The target is a DNA-directed RNA polymerase specialized sigma subunit, a sigma24 homolog from Eubacteriales.

Target sequence: MVDSDEEKDLVEKLYNTYKNTLYNICFAIVRNRTDAEDAVHDTFIRIIDNLCKIKDVDSPQTKAFCIVIARNVAVDILRKSKKSVFVTEEELDFYESDIKNEETALSNIGVERLKQALRRLPKEYYDVLMLNVKFGCSLSEMSGILGISYQAVRYKLRKARSILLKETEVKNEQH

Starting binder: DDDDDDDDDDEFDEEIEELQRRAAKVGDSPKVRKLLFLARILIKPAKSGSKRARKLFRLLKSQLKKQIAKEAAQ

A model of the two together, with the target as the first chain:
Amino acid sequence: MVDSDEEKDLVEKLYNTYKNTLYNICFAIVRNRTDAEDAVHDTFIRIIDNLCKIKDVDSPQTKAFCIVIARNVAVDILRKSKKSVFVTEEELDFYESDIKNEETALSNIGVERLKQALRRLPKEYYDVLMLNVKFGCSLSEMSGILGISYQAVRYKLRKARSILLKETEVKNEQH
Amino acid sequence: DDDDDDDDDDEFDEEIEELQRRAAKVGDSPKVRKLLFLARILIKPAKSGSKRARKLFRLLKSQLKKQIAKEAAQ
Repeated sequence: MVDSDEEKDLVEKLYNTYKNTLYNICFAIVRNRTDAEDAVHDTFIRIIDNLCKIKDVDSPQTKAFCIVIARNVAVDILRKSKKSVFVTEEELDFYESDIKNEETALSNIGVERLKQALRRLPKEYYDVLMLNVKFGCSLSEMSGILGISYQAVRYKLRKARSILLKETEVKNEQH
Repeated sequence: DDDDDDDDDDEFDEEIEELQRRAAKVGDSPKVRKLLFLARILIKPAKSGSKRARKLFRLLKSQLKKQIAKEAAQ
């Protein structure tokens, strides 16, 4: 699984950098210390399986990648206990850094609706967009990471984009 | 051809990659990263002919250019 001294160093750095952040995310979802610890361990197993996607330990891209995996692992644990999961405030802050500099131009309404639609997107669709669009995971890789079929990944990606576009419709368009 | 450039699917990817490179030169701020993410989400439906996706992509591209230029001037 881990074959070189460089890979071992990378895994160690990833663990030391992210274990507490990933624990907090997992705990917020499963609300149980033992399950959160199990989720973090399973998360790092999946990170190691996808180590080639990681170029810089400290990059925002690497952090987001690890967070998506952790959320998926924790959701799987929670789903077995029959609870729904929503996007947490910490995840929203990560994806939305600052909204103070908004322009009130009419041409920006569609983009602002797109931003809001992304915030409201169900977690299962949000995660597939992150993995595919931001991290460049193939549908096959996403199938392995998410534990769902290739066809389910493809469907969720199409559905995610469809939901976003539908939510950007302006109700009272000027004609 | 004689209309907008709505028939060149590869241009969506190329335009975003150029803007990504320009953004990296000015520090790749969180605002720029978010706009790039949204634009990339829209590439596939824009290639498939969605007029809403193409319109939103053009708006995002314009906002990206403005934001990158603003940050380059700082």

Every structure and outcome here is a computed view of the interface, with no laboratory measurement behind it.

## Step 1: L38Q, L59F, L60W

With these substitutions, the design was far inferior by the score to the starting binder, the first reference. Leu38, on the binder's second helix, had packed against target Leu114, Lys115 and Leu118. On its third helix, Leu59 and Leu60 had both touched target Val111. The variant could not be placed reliably, perhaps because glutamine made a greasy contact polar or the aromatic rings crowded Val111.

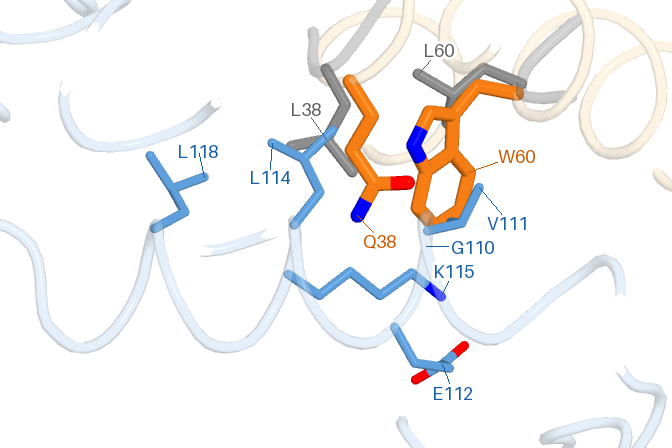
L38Q and L60W overlaid on the earlier pose near target Val111, Leu114 and Leu118, with old side chains gray, new ones orange and target residues blue. The close-ups each come from a single predicted structure, whose polar contacts are dashed; the text counts only contacts that most of the models share.

## Step 2: P45V, A53G, Q63E

The score rated this trio far inferior. Binder Pro45 and Ala53 had rested on target Leu165, while binder Gln63 hydrogen-bonded to target Asn108. Glycine removes a packing methyl group and tends to loosen helices, and glutamate lacks glutamine's hydrogen-bond donor. Either may have mattered, but no dependable pose emerged.

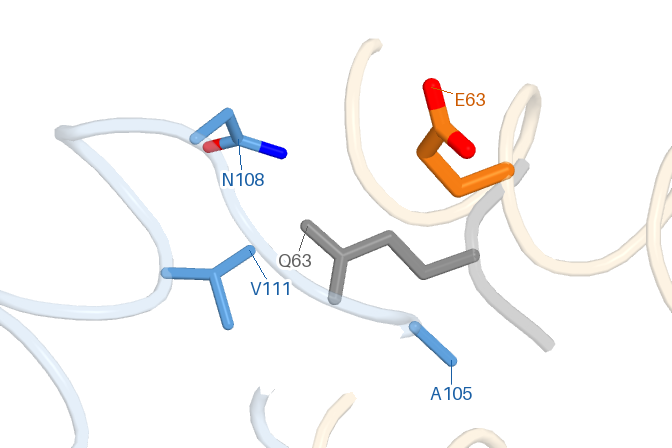
Q63E with target Ala105, Asn108 and Val111.

## Step 3: K34Y, L42K

This second-helix pair also proved far inferior by the score, with an uncertain binding mode. Tyrosine replaced a lysine that had sat unfavorably near the target's positive Arg119. However, binder Leu42 had packed on target Leu114, and a charge at that nonpolar contact was plausibly costly.

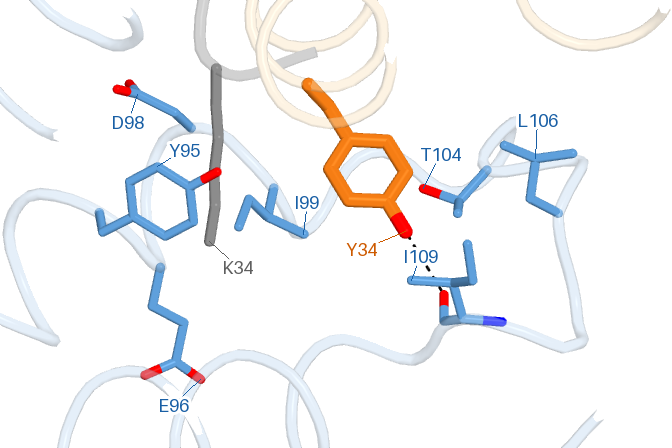
K34Y with target residues including Tyr95, Ile99 and Leu106.

## Step 4: F37M, A53Q

The result was far inferior by the score. Binder Phe37 had spread across target Leu118, Leu129, Met130, Val133 and Lys134, a patch that flexible methionine may cover less well than a flat ring. Glutamine also added polar bulk where Ala53 had met target Leu165. Without a trustworthy pose, both explanations remained tentative.

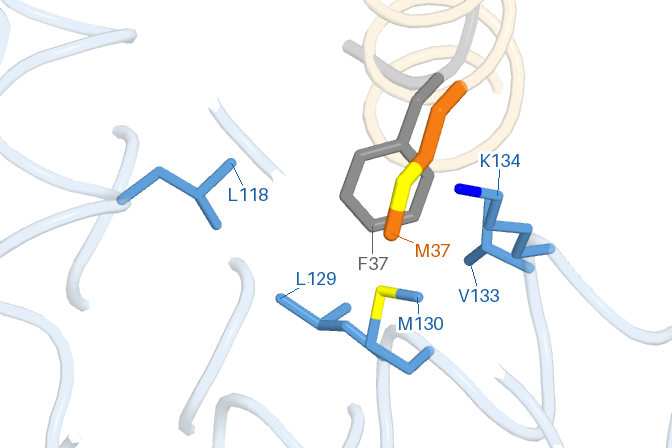
F37M overlaid on the earlier pose, among target Leu118, Leu129, Met130, Val133 and Lys134.

## Step 5: L38Q, I41E

By the score, this pair was far inferior, and its placement was unresolved. Binder Ile41 had nestled against target Leu129, Val133 and Leu164, close to the patch covered by binder Leu38. Burying a charge and an amide among those hydrocarbons would probably cost water contacts with little in return.

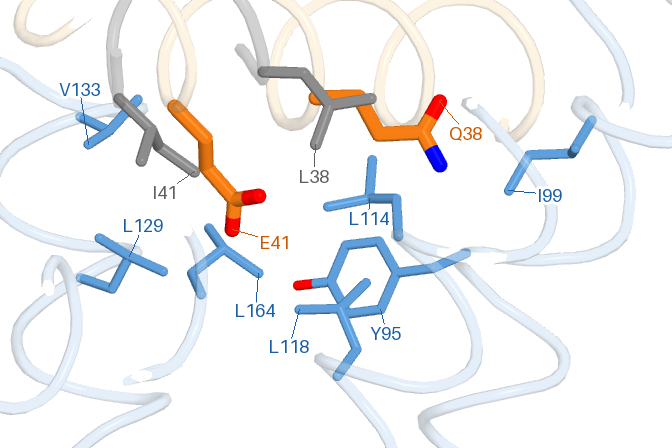
I41E and L38Q with target residues including Leu114, Leu129, Val133 and Leu164.

## Step 6: F37M, K44S, A53Q

Adding K44S to the pair from step 4 again gave a design far inferior by the score. Binder Lys44 had lain against target Arg161. Serine removed that pairing of like charges but did not restore a credible pose.

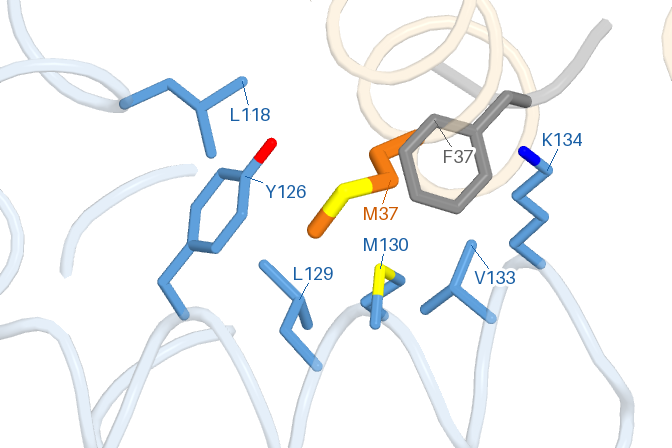
F37M with target residues including Leu118, Tyr126 and Val133.

## Step 7: K44P, L59Q

This variant was superior by the score and became the reference. Binder Pro44 kept the contact with target Arg161 without lysine's positive charge, which may have eased repulsion. Binder Gln59 only grazed target Asn108, Gly110 and Val111, whereas leucine had packed on Ser107 and Val111. Binder Phe37 and Ile41 also lost contact with target Leu129 and Leu164, respectively, so the contacts alone did not explain the gain.

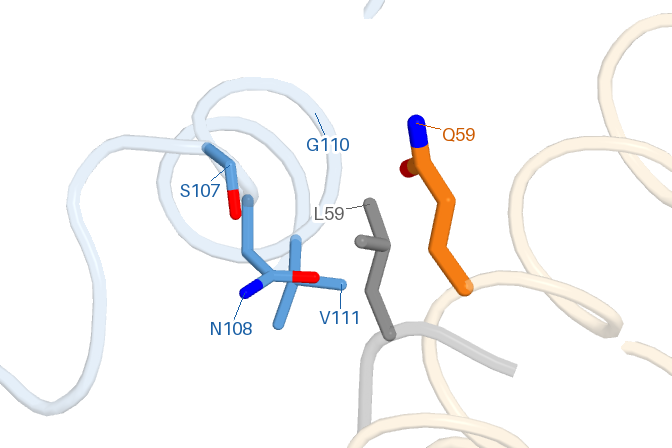
L59Q beside target Ser107, Asn108, Gly110 and Val111.

## Step 8: K31R, F37W, L38V

These substitutions were inferior to the new reference by the score. Binder Trp37 reached target Tyr126 and Met130 in addition to phenylalanine's partners, but the shorter Val38 kept only target Leu114 and lost Lys115. Binder Arg31 merely brushed target Asp93. Wider aromatic coverage did not make this combination an improvement.

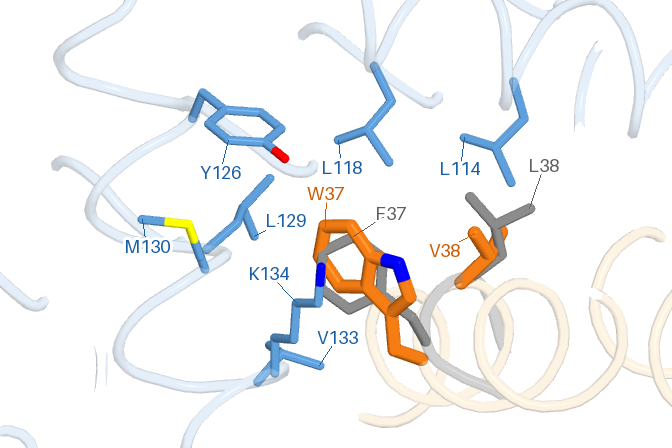
F37W and L38V, with the old binder overlaid on the new pose, near target Leu114, Leu118, Tyr126 and Met130.

## Step 9: L38A, I41F, L42N

The score judged this set far inferior, and no reliable pose was found. Binder Leu38 and Leu42 had both covered target Leu114, with Ile41 against target Leu129 and Val133. Shrinking one leucine, making the other polar and enlarging the isoleucine probably spoiled their shared fit.

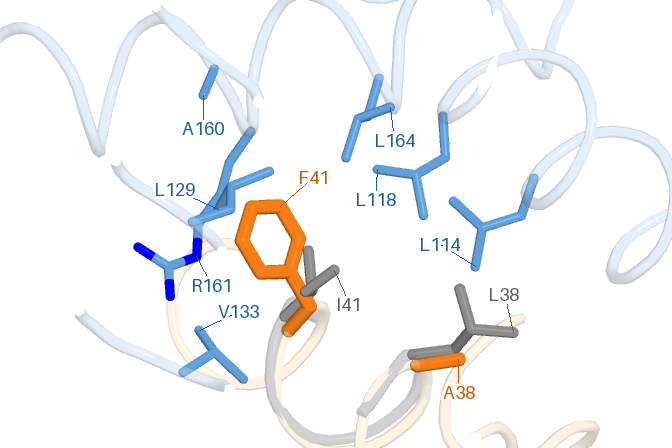
I41F and L38A overlaid on the earlier pose, near target Leu114, Leu129, Val133 and Leu164.

## Step 10: K31H, L42E

The pair came out far inferior by the score, with its position on the target uncertain. Binder Lys31 had made no lasting contact, so the likelier cause was the charge replacing Leu42 beside target Leu114. Lysine, asparagine and glutamate there had now all accompanied large declines.

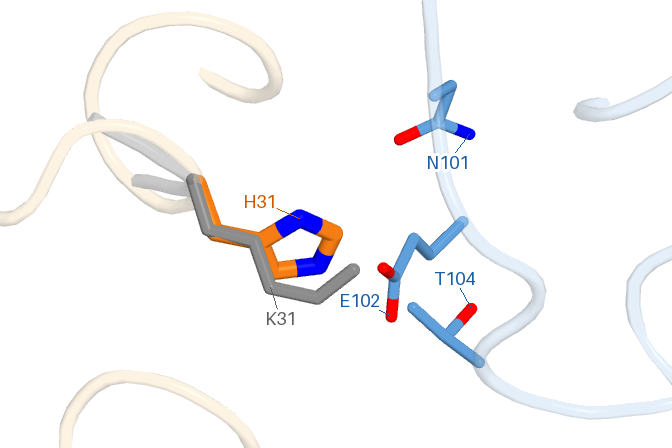
K31H overlaid on the earlier pose, with target Asn101, Glu102 and Thr104.

## Step 11: K31E, R52H, K66A

Superior by the score, this design became the reference. Binder Glu31 formed a salt bridge with target Lys115. On the third helix, His52 gave up arginine's salt bridge to target Glu169, but packed against Leu165, Thr168 and Glu169 and hydrogen-bonded to Thr168 and the Leu165 backbone. Binder position 66 stayed clear of the target.

Binder Phe37 and Ile41 regained the contacts lost in step 7, while Ala53 left target Leu165. The new polar interactions plausibly helped, though their contributions were not separated.

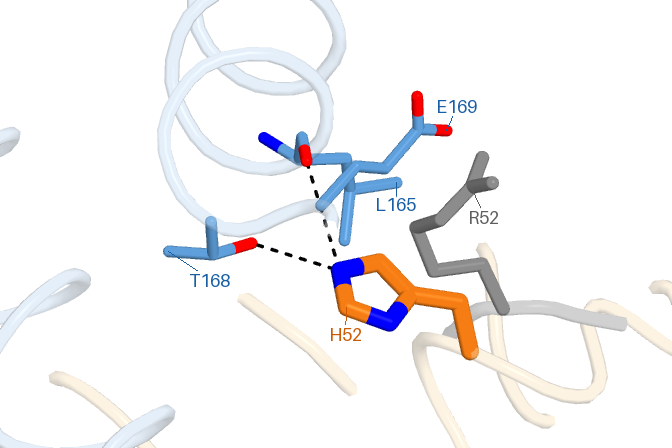
R52H against target Leu165, Thr168 and Glu169.

## Step 12: K34L, S48R

The score ranked this pair superior, and it was carried forward as the reference. Binder Leu34 packed on target Lys115 as lysine had, presumably suiting that side chain's hydrocarbon stem without repelling its charge. Neither serine nor arginine at binder position 48 made steady contact, while binder Ala53 returned to target Leu165.

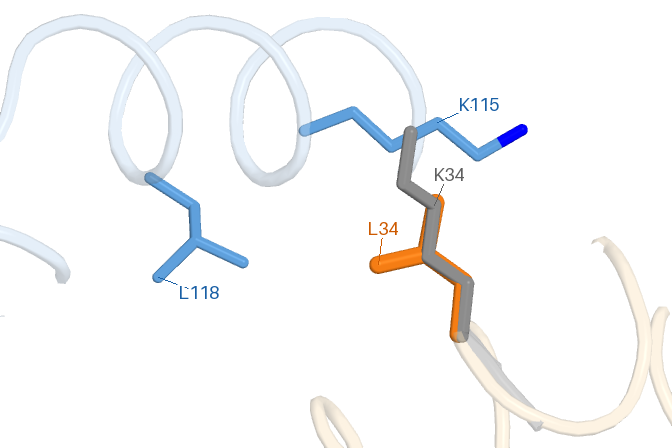
K34L, with the old binder overlaid on the new pose, beside target Lys115 and Leu118.

## Step 13: P30E, L42W, H52V

This combination was inferior by the score. The pose shifted, and binder Trp42 lay against target Arg161, Leu164 and Leu165 instead of Leu114, suggesting that it was too large for leucine's place. Binder Val52 still touched target Leu165 but could not make histidine's hydrogen bonds. Binder Arg48 ended up near the like-charged target Arg161, and position 30 remained out of contact.

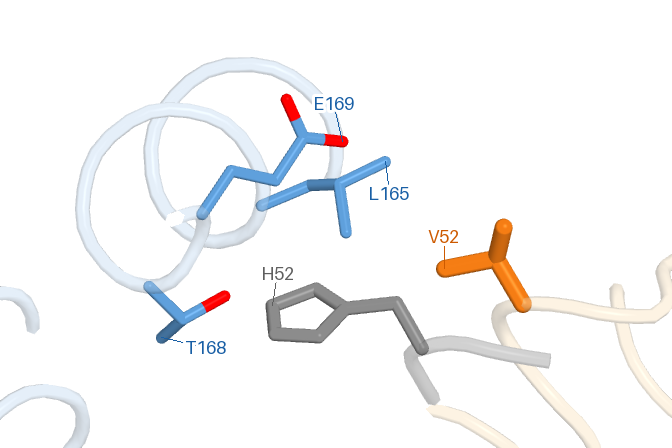
H52V beside target Leu165, Thr168 and Glu169.

## Step 14: E31R, R33H

By the score, the variant was inferior. Binder position 31 exchanged its salt bridge to target Lys115 for one to Asp98, and position 33 lost a faint contact with target Asn24. The binder moved, and its His52 lost the hydrogen bond to the target's Leu165 backbone. The new charge pair may have come at the expense of fit elsewhere.

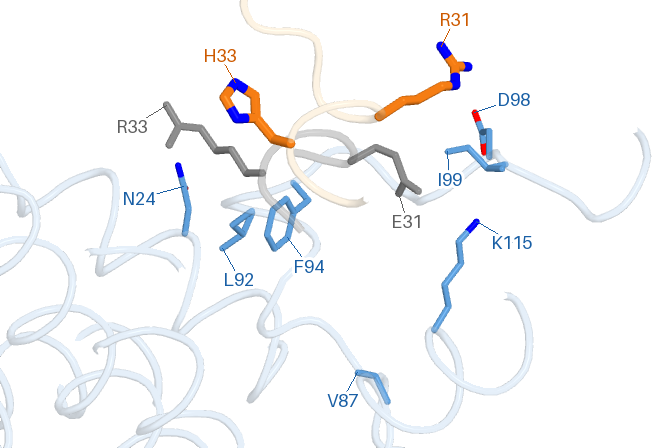
E31R and R33H with target residues including Asn24, Asp98 and Lys115.

## Step 15: D28W, L56T

These changes left the design far inferior by the score. Binder position 28, in a loop, made no steady contact either way. Leu56, on the third helix, had packed over target Gly110, whereas threonine only skimmed that area, and binder His52 again lost its bond to the target backbone. Glycine leaves an open surface that leucine probably fills better than a short, polar side chain.

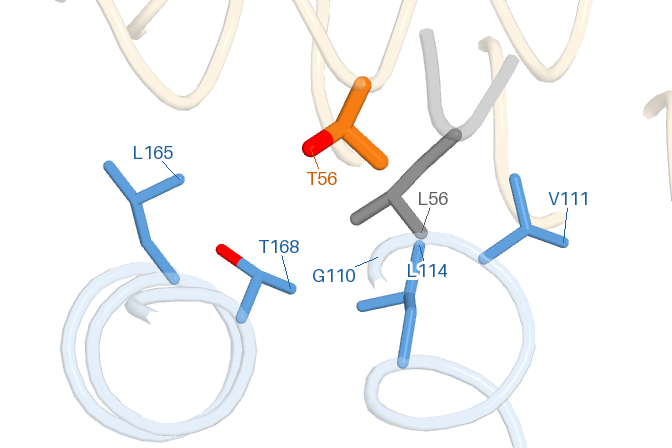
L56T near target Gly110, Val111, Leu114, Leu165 and Thr168.

## The final design

The best design came from step 12 and carried K31E, K34L, K44P, S48R, R52H, L59Q and K66A. It was far superior to the start by the score, with a confidently predicted interface.

Final binder: DDDDDDDDDDEFDEEIEELQRRAAKVGDSPEVRLLLFLARILIPPAKRGSKHARKLFRQLKSQLKAQIAKEAAQ

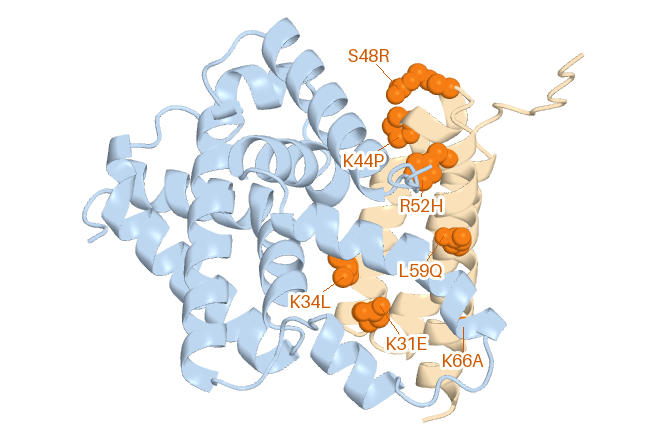
The final complex, with the target pale blue, the binder pale orange and side chains that differ from the start as orange spheres.

Although no substitution was tested alone, the predictions favor a well-fitted hydrophobic center on the binder's second helix: Phe37, Leu38, Ile41 and Leu42 covering target Leu114, Leu118, Leu129, Val133 and Leu164. They also favor binder Pro45 and a small Ala53 against target Leu165, with Leu56 over target Gly110 and Leu60 on target Val111.

Around that center, the preferred binder has an acidic residue at 31 and a nonpolar one at 34 facing target Lys115, an uncharged proline at 44 beside target Arg161, and a hydrogen-bonding histidine at 52 by target Leu165 and Thr168. The predictions argue against polar or charged side chains at binder positions 38, 41 and 42, shortening Leu38 or Leu56, adding bulk to the center, and placing positive charges against the target's own.